A binder at this site on D-ribose pyranase from Aeromonas salmonicida faces a mixed surface. A helical stretch sets aliphatic side chains among charged ones, and the nearby loops present an aromatic ring, a carboxylate and exposed backbone. The problem is to cover the nonpolar groups without leaving buried polar ones unpaired. The binder here is a nanobody (VHH). All structures and binding effects described below are predicted by computation, and none is measured.

Target sequence: MKRGVLLNAPLSALVAQMGHTDEITVCDAGLPIPAGPERIDLALMAGTPNLQTVLKALLTDLVVEKVIMASEIKLISPDTHQALLDQIETHSLEQGKPIAIEYCLHEEFKTRSRQSKAIVRSGEITPYANLILCAGVAF

Starting nanobody: EVQLVESGGGLVQTGGSLRLSCTASGSLSELHRRGWYRQVPGTQYELVAGIIGRDKLYYEDSVKGRFTISRDNAKNTLYLQMNSLKPEDTGMYYCAGGRDFQYDISWGQGTQVTVSS

In silico complex, binder last:
């Protein structure tokens, strides 16, 4: 079997193909997914897998230089927002490089997500629990 | 859809005070998340203050002790009392509201606050 945390074949291929500044959107179950990006649908049922579980698997093998979230998450889903900030900070320390955090309005987030190489759908049911991960370089 | 209309912005000197008001077209009590965002020119939208659920308050660190958010459900109005204003508080202030477990957020059109030196 594959070693490590990330076992999912489509996600493993995606991470291996990421170049500097390429983007991946990781989204809740309800985010509209446009044509263009590869759709990777992991949602099994409401809540499963949650966003943080999907993010943990992806971050294991990915260098991230920037994360983008919708500004609305701060008001509507503050506990989830804080949990995501903590998870991003942990990854920043593990990879040995800082991760910039940017916010935009949700309508702008949806437009930006069209530029992603892939959009990974989780079973998350918390509003605005979506991130765009911008790939960095290991060197 | 609830419409939100802000008022009370204006020009004020450093150390001054302003009170922003946001009137809802529907019942403000049905918006379980309500708050004030601001956009300082050239920056992102920042949640300044919020009332979450019945009485859980949020304040951004830079405004704690200077700003007070409140509401009057009978008047369908959300307030932001801004004291000890600084030039860095200059920006467009937006009222925002949403419901628990719903994706939609309502935004006002904004009211300008300008703090002169």
């Amino acid at each position: 079997m594959k070693r490590g945390v990330l076992l999912n074949a489509p996600l493993s291929a995606l991470v291996a193909q990421m170049g500097h500044t390429d983007e991946i959107t990781v989204c809740d179950a309800g985010l509209p997914i446009p044509a263009g990006p590869e759709r990777i649908d992991l949602a099994l049922m409401a809540g499963t897998p949650n966003l943080q579980t999907v993010l943990k698997a992806l971050l294991t093998d990915l260098v991230v230089e920037k994360v983008i979230m919708a500004s609305e998450i701060k008001l509507i889903s503050p506990d989830t927002h804080q949990a995501l900030l903590d998870q991003i900070e942990t990854h920043s320390l593990e990879q040995g490089k800082p991760i910039a955090i940017e916010y935009c309005l949700h309508e702008e987030f949806k437009t930006r997500s069209r530029q992603s190489k892939a959009i990974v759908r989780s079973g998350e049911i918390t509003p605005y629990a979506n991130l765009i991960l911008c790939a960095g370089v290991a060197f | 859809e609830v419409q939100l209309v802000e008022s009370g912005g204006g020009l004020v000197q450093t150390g001054g005070s302003l009170r922003l008001s946001c009137t809802a077209s529907g019942s403000l009590s049905e918006l379980h998340r309500r708050g004030w965002y601001r956009q300082v020119p050239g920056t992102q939208y920042e949640l300044v203050a919020g009332i979450i659920g019945r009485d859980k308050l949020y304040y951004e660190d830079s405004v704690k002790g200077r700003f007070t958010i409140s509401r009057d459900n009978a008047k369908n109005t959300l307030y932001l009392q801004m004291n000890s204003l600084k030039p860095e508080d200059t920006g467009m202030y937006y009222c925002a509201g949403g419901r628990d477990f719903q994706y939609d957020i309502s935004w006002g059109q904004g009211t300008q606050v300008t703090v002169s030196s």

Residues are numbered sequentially along each chain, without an antibody numbering scheme. In the starting model, the nanobody's CDR1 and CDR2 meet the target helix around Leu75, Ile76 and Pro78, while CDR3 reaches the target loops bearing Asp28 and Tyr128. The framework also contributes, through Tyr37, Gln44, Tyr45, Leu47 and Trp107. Every mutation is in the nanobody, and each design is made from the parent, meaning the best design up to that point.

## Design 1: positions 56, 103 and 105

The mutations are p.Lys56Arg, p.Tyr103Arg and p.Ile105Ala. Lys56 in CDR2 only grazes target Asp79. In CDR3, Ile105 rests on target Glu72 and Ile76, while Tyr103 hydrogen-bonds to target Asp28 and Asn130, lies against Asp28, His106, Pro127 and Tyr128, and bonds to Tyr128 through its backbone.

The design ranks far lower than the parent. It has no reliable bound model, so new contacts cannot be assigned. Disturbing two CDR3 contact residues at once may be the cause.

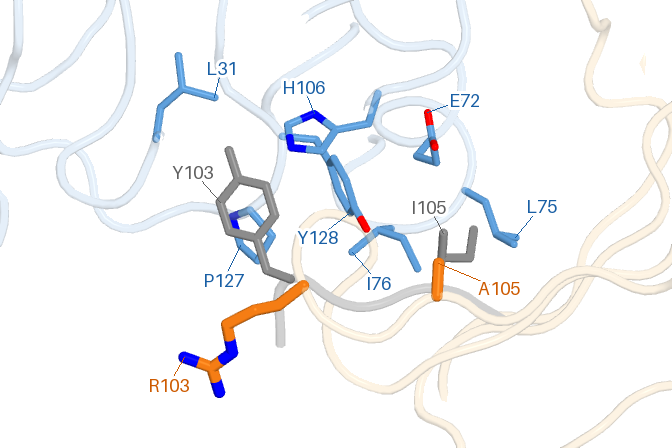
Mutations p.Tyr103Arg and p.Ile105Ala overlaid on the parent's pose near target Glu72, Ile76 and Tyr128, with old side chains gray, new ones orange and target residues blue. Throughout, dashed lines are the polar contacts of just the one model drawn; some don't hold up in repeat predictions, and the text doesn't count them.

## Design 2: positions 33 and 103

Here p.Arg33Tyr accompanies p.Tyr103Phe. Arg33 in CDR1 lies across target Leu75 and Ile76 and hydrogen-bonds to the Ile76 backbone. Binder Tyr103 bonds to target Asp28 and Asn130.

The calculation strongly disfavors the pair and finds no dependable binding arrangement. Phenylalanine lacks tyrosine's hydroxyl, and tyrosine cannot reproduce arginine's donor geometry, so hydrogen bonds are plausibly lost at both places.

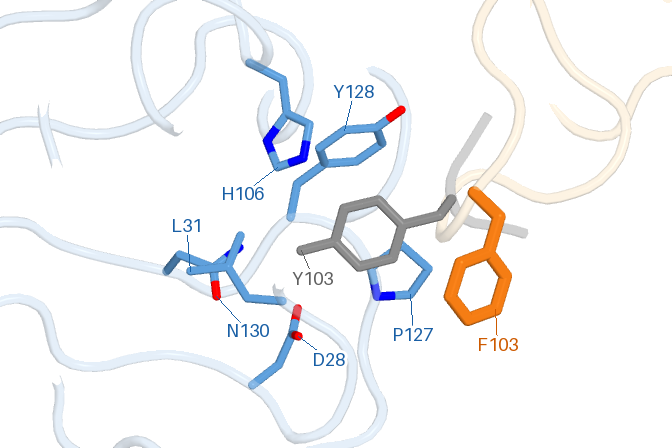
Mutation p.Tyr103Phe placed on the parent's pose, with target Asp28, His106, Tyr128 and Asn130.

## Design 3: positions 34, 35 and 103

This design combines p.Arg34Tyr, p.Gly35Leu and p.Tyr103Ile. Arg34 and Gly35 in CDR1 make marginal contact with target Leu75, and binder Tyr103 sits against the target loops.

Predicted affinity decreases sharply, and the nanobody's placement becomes uncertain. Isoleucine cannot replace tyrosine's polar contacts, and a leucine may not fit where glycine was, but these effects are not separated.

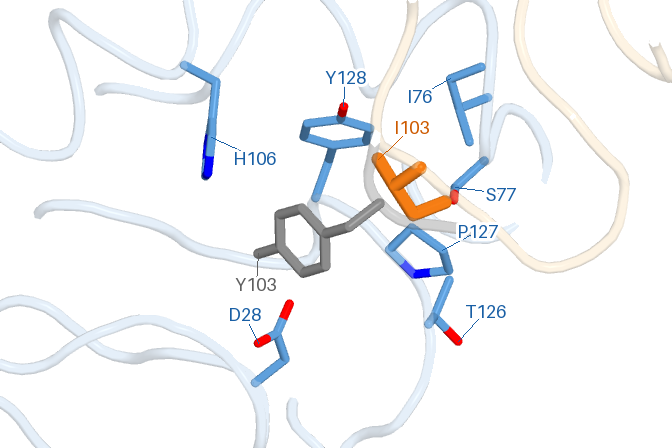
Mutation p.Tyr103Ile superimposed on the parent's pose, among target Asp28, His106, Pro127 and Tyr128.

## Design 4: position 54

The single mutation p.Arg54Ala shortens a CDR2 residue that has no persistent contact with the target.

It is predicted to be neutral, and the parent is retained. Alanine makes no lasting contact either, which suggests that the long cationic side chain contributes little here.

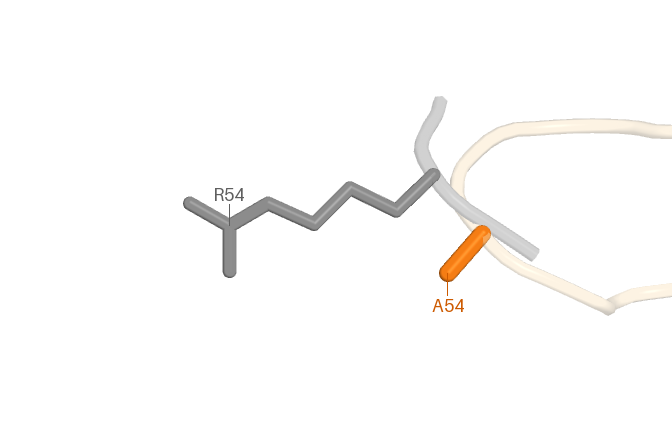
Mutation p.Arg54Ala, with no target residue near enough to draw.

## Design 5: position 30

In CDR1, p.Glu30Asp removes one methylene from an acidic residue that does not consistently reach the target.

The design ranks about level with the parent and is not carried forward. Asp30 keeps the charge and also stays off the interface, probably leaving the target's surroundings much the same.

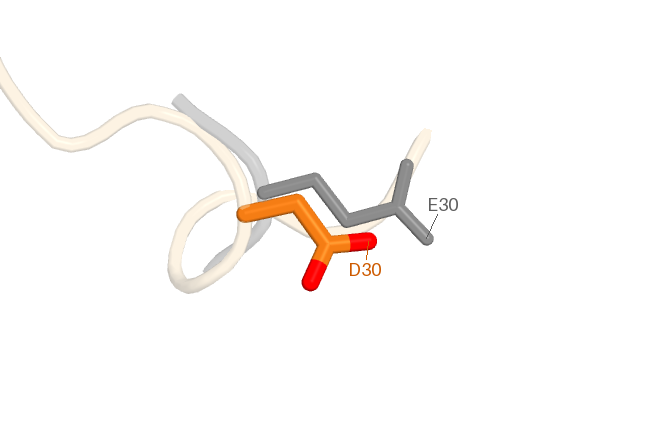
Mutation p.Glu30Asp, with the target out of drawing range.

## Design 6: positions 50, 98 and 103

The changes are p.Gly50Asp, p.Gly98Phe and p.Tyr103Phe. Gly50 in CDR2 brushes target Leu75, Gly98 in CDR3 brushes target Ile76, and binder Tyr103 makes its hydrogen bonds to the loops.

The result is far inferior by the score, with no trustworthy pose. A carboxylate beside a leucine, crowding by the new ring at 98 and loss of the hydroxyl at 103 are all possible causes.

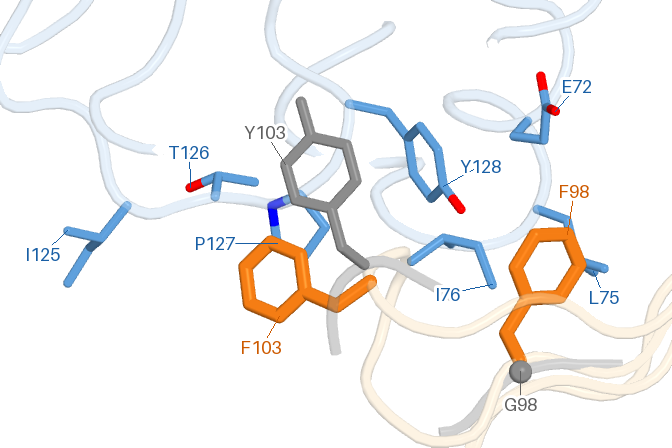
Mutations p.Tyr103Phe and p.Gly98Phe laid onto the parent's pose, with target Leu75, Ile76, Pro127 and Tyr128.

## Design 7: positions 56 and 105

This design repeats p.Lys56Arg and p.Ile105Ala while keeping binder Tyr103. The old lysine just reaches target Asp79, and the isoleucine contacts target Glu72 and Ile76.

The pair is predicted to be strongly deleterious, and no convincing complex forms. The drop in design 1 therefore does not require the change at 103. Lost nonpolar cover over target Ile76 is a plausible reason in this parent, although neither mutation is tested alone.

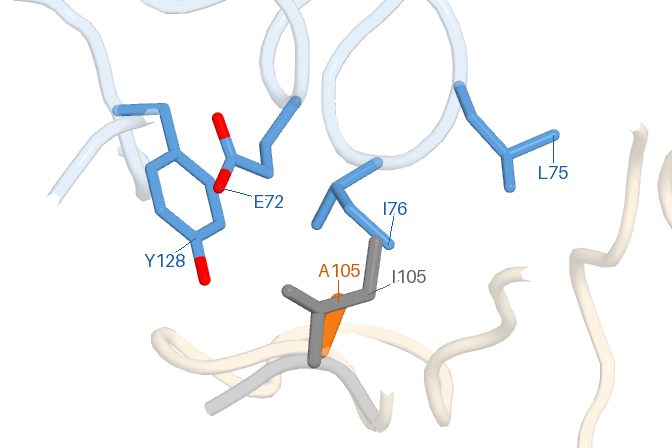
Mutation p.Ile105Ala beside target Glu72, Leu75, Ile76 and Tyr128.

## Design 8: positions 34, 103 and 105

Mutations p.Arg34Val, p.Tyr103Asn and p.Ile105Arg replace a light contact with target Leu75, the ring against the target loops, and the packing against target Glu72 and Ile76, respectively.

The design ranks far below the parent, and its binding mode is unresolved. Arginine could in principle pair with target Glu72, but any such gain seems too small to offset the combined disruption.

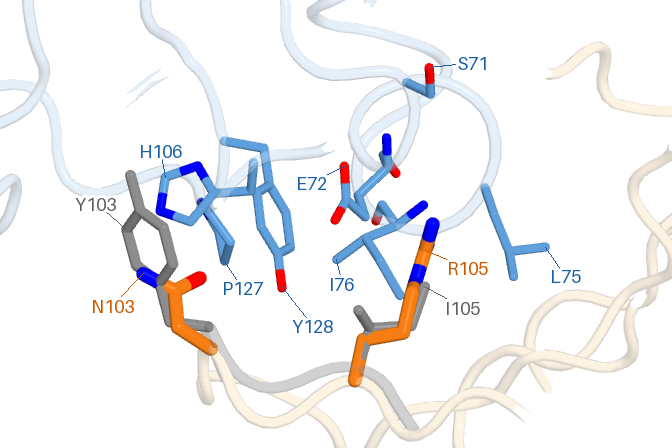
Mutations p.Tyr103Asn and p.Ile105Arg overlaid on the parent's pose near target Glu72, Ile76, His106 and Tyr128.

## Design 9: positions 33, 98 and 103

The set is p.Arg33Lys, p.Gly98Arg and p.Tyr103His. In the parent, Arg33 bonds to the backbone of target Ile76, Gly98 skims that same residue, and Tyr103 engages target Asp28 and Asn130.

The calculation heavily disfavors this combination and cannot place it reliably. A bulky charge near target Ile76 may be costly, and lysine has fewer hydrogen-bonding options than arginine.

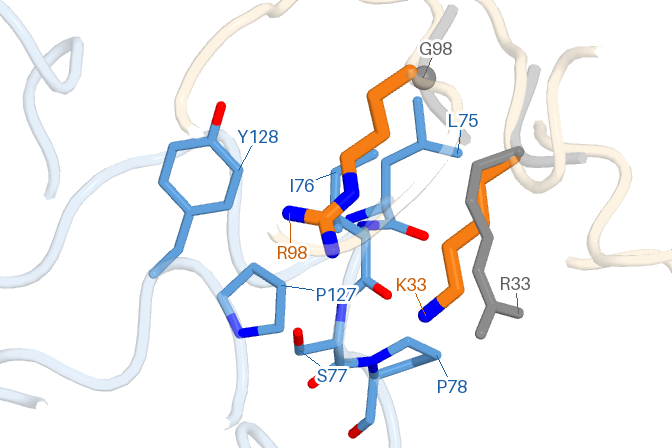
Mutations p.Arg33Lys and p.Gly98Arg set on the parent's pose, with target Leu75, Ile76 and Pro78.

## Design 10: positions 52, 56 and 103

Here p.Ile52Phe joins p.Lys56Arg and p.Tyr103Arg. Ile52 in CDR2 rests on target Pro78, Lys56 grazes target Asp79, and binder Tyr103 bonds to target Asp28, Asn130 and Tyr128.

Predicted affinity increases, and this design becomes the parent. Phe52 covers target Leu75 as well as Pro78, and Arg56 forms a salt bridge with target Asp79. Arg103 forms another with target Asp28, contacts target Gly30 and keeps the backbone bond to Tyr128.

Wider nonpolar contact and charge pairing probably act together. Both arginines also occur in design 1, so they do not guarantee a gain; this design differs in having Phe52 and retaining Ile105.

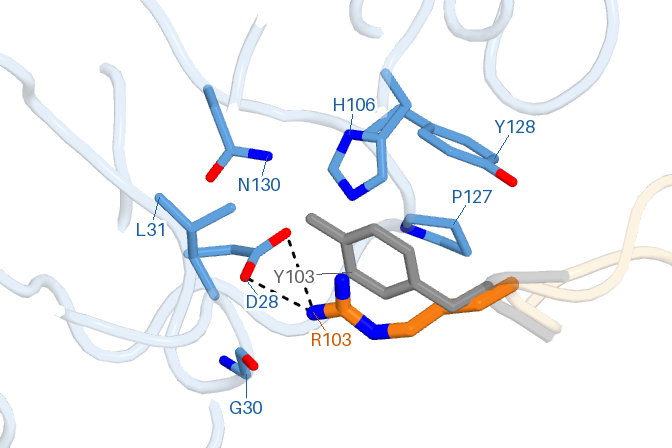
Mutation p.Tyr103Arg among target Asp28, Gly30, Pro127 and Tyr128.

## Design 11: position 34

The conservative mutation p.Arg34Lys alters a CDR1 residue in faint contact with target Leu75.

The design is superior by the score and becomes the parent. Lys34 touches Leu75 just as lightly, so although the gain belongs to this mutation, the contacts do not explain it.

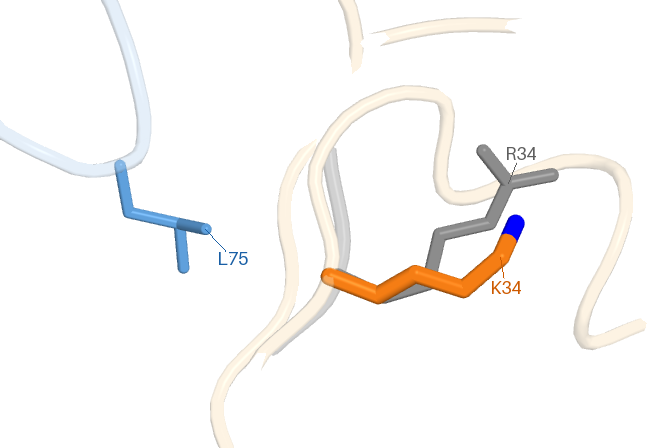
Mutation p.Arg34Lys near target Leu75.

## Design 12: positions 33 and 105

Two leucines enter through p.Arg33Leu and p.Ile105Leu. In this parent, Arg33 spans target Leu75, Ile76 and Pro78 and bonds to the Ile76 backbone, while Ile105 lies against target Glu72 and Ile76.

The design ranks much lower and yields no well-defined complex. Leucine cannot make arginine's side-chain hydrogen bond, a likely cost, and altered branching at 105 may add to it.

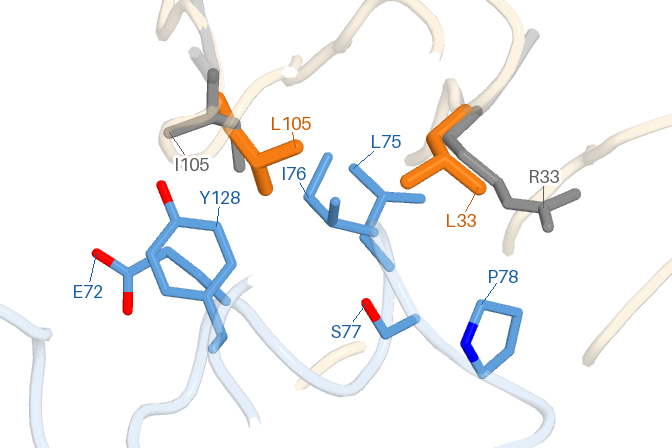
Mutations p.Arg33Leu and p.Ile105Leu superimposed on the parent's pose, with target Glu72, Leu75, Ile76 and Pro78.

## Design 13: positions 34 and 98

The mutations are p.Lys34Leu and p.Gly98Leu. The old residues make only glancing contacts, with target Leu75 and Ile76 respectively.

The pair is predicted to be beneficial and is carried forward. Leu34 remains marginal, but Leu98 now packs against target Ile76. Binder Ile105 also gains packing and a backbone hydrogen bond with target Tyr128.

Filling space beside Ile76 with an aliphatic group is the likeliest explanation, though Leu34 may contribute. Phenylalanine and arginine at 98 may suit that space less well, but both came with other mutations in an earlier parent.

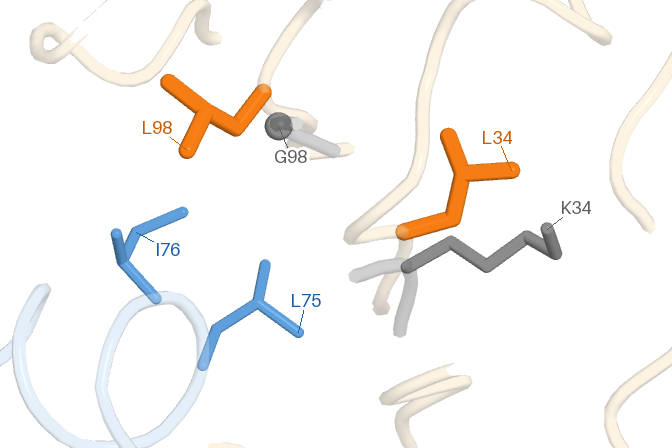
Mutations p.Gly98Leu and p.Lys34Leu with target Leu75 and Ile76.

## Design 14: positions 31, 101 and 105

This design carries p.Leu31Phe, p.Phe101Gly and p.Ile105Ala. Neither Leu31 in CDR1 nor Phe101 in CDR3 holds a stable target contact. Ile105 touches target Glu72, Ile76 and Tyr128, with a backbone bond to the last.

The calculation favors the design, making it the parent. Phe31 and Gly101 stay off the interface. Ala105 loses target Glu72 but keeps the other contacts, and binder Arg33 picks up a contact with target Pro78 that the immediate parent lacks.

Alanine at 105 also occurs in designs 1 and 7, which rank far lower than their parent. It may be tolerated now because Leu98 helps cover target Ile76. The other two mutations could also reshape the binder's loops.

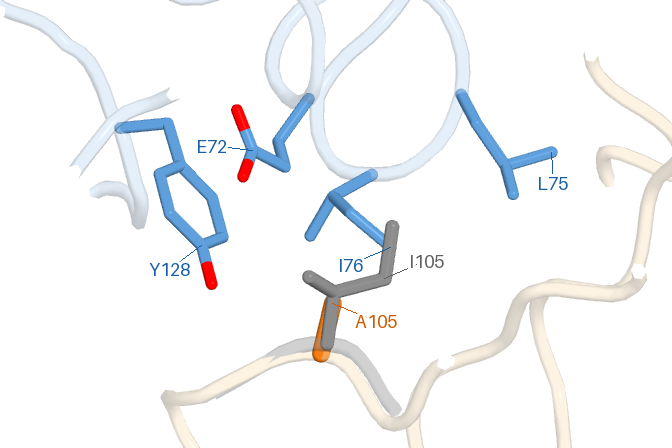
Mutation p.Ile105Ala with target Glu72, Leu75, Ile76 and Tyr128.

## Design 15: positions 33 and 58

Here p.Arg33Lys is paired with p.Tyr58His. Arg33 contacts target Leu75, Ile76 and Pro78 and bonds to the Ile76 backbone. Tyr58 in CDR2 has no regular partner on the target.

Predicted affinity decreases greatly, so the parent stands. Lys33 keeps the hydrogen bond and the Leu75 and Ile76 contacts but loses Pro78, and His58 makes no lasting contact. Arginine's broad guanidinium may fit the helix better, but the small contact change hardly explains so large a drop, and an indirect effect of His58 remains possible.

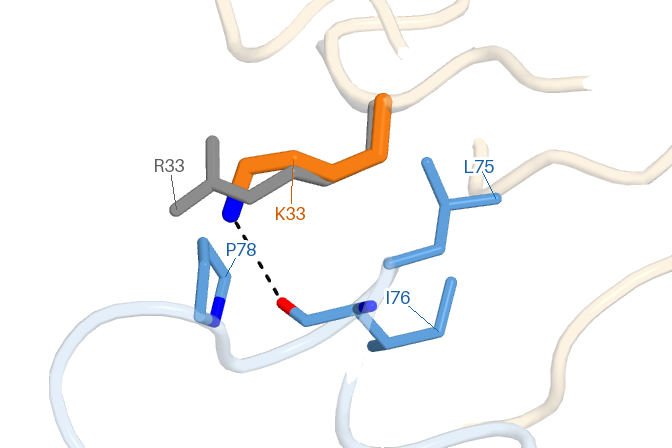
Mutation p.Arg33Lys beside target Leu75, Ile76 and Pro78.

## Design 16: position 53

In CDR2, p.Gly53Ser adds a small polar side chain at a position without sustained target contact.

The ranking is essentially unchanged, and the parent is kept. Ser53 finds no steady partner either, which probably accounts for its lack of effect.

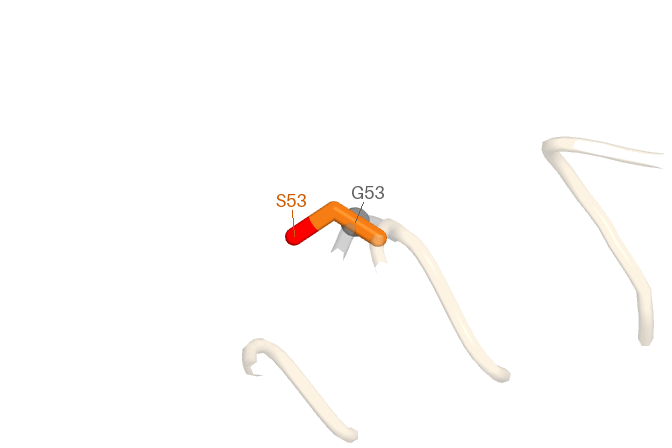
Mutation p.Gly53Ser, with no target residue close enough to show.

## What the predictions favor

Design 14 is the best overall. It ranks far higher than the starting nanobody, and its interface is predicted with confidence. Relative to the start, it carries p.Leu31Phe, p.Arg34Leu, p.Ile52Phe, p.Lys56Arg, p.Gly98Leu, p.Phe101Gly, p.Tyr103Arg and p.Ile105Ala.

Final nanobody: EVQLVESGGGLVQTGGSLRLSCTASGSLSEFHRLGWYRQVPGTQYELVAGIFGRDRLYYEDSVKGRFTISRDNAKNTLYLQMNSLKPEDTGMYYCAGLRDGQRDASWGQGTQVTVSS

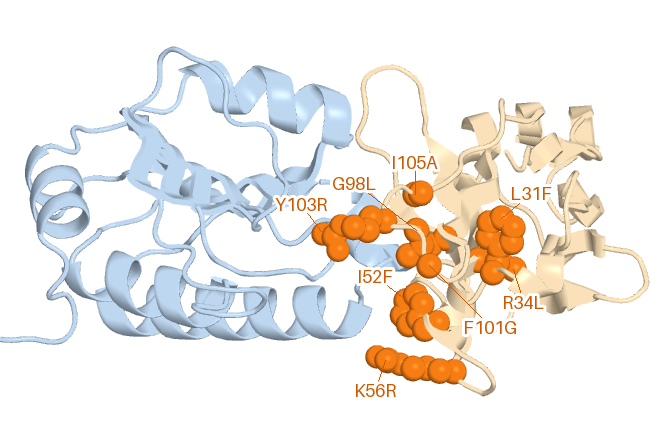
The final complex, with the target pale blue, the nanobody pale orange and side chains that differ from the start as orange spheres.

The predictions favor nonpolar cover over target Leu75, Ile76 and Pro78, supplied by an aromatic residue at binder position 52, an aliphatic one at 98, and Arg33, which also bonds to the helix backbone. The unmutated framework surrounds this patch. Binder Tyr37 bonds to the backbone of target Ser71 and Leu75, Leu47 meets target Lys74 and Leu75, Trp107 meets target Glu72 and Leu105, and Gln44 and Tyr45 meet target Tyr103 and Leu105 respectively.

At the polar edges, the favored design pairs binder Arg56 with target Asp79 and has a long hydrogen-bond donor at 103. In the final model, Arg103 bonds to the backbone of target Ile125 and rests on Pro127, so its earlier salt bridge to Asp28 appears dispensable. Binder position 105 offers a backbone bond to target Tyr128 and a nonpolar side chain, which can be small in the final background.

Changes at binder positions 30, 53 and 54 make little predicted difference. The things to avoid, each inferred from combined mutations, are replacing Arg33, introducing charge at 50 or 98 beside the nonpolar patch, removing side-chain hydrogen bonding at 103, and shrinking 105 before target Ile76 has additional cover.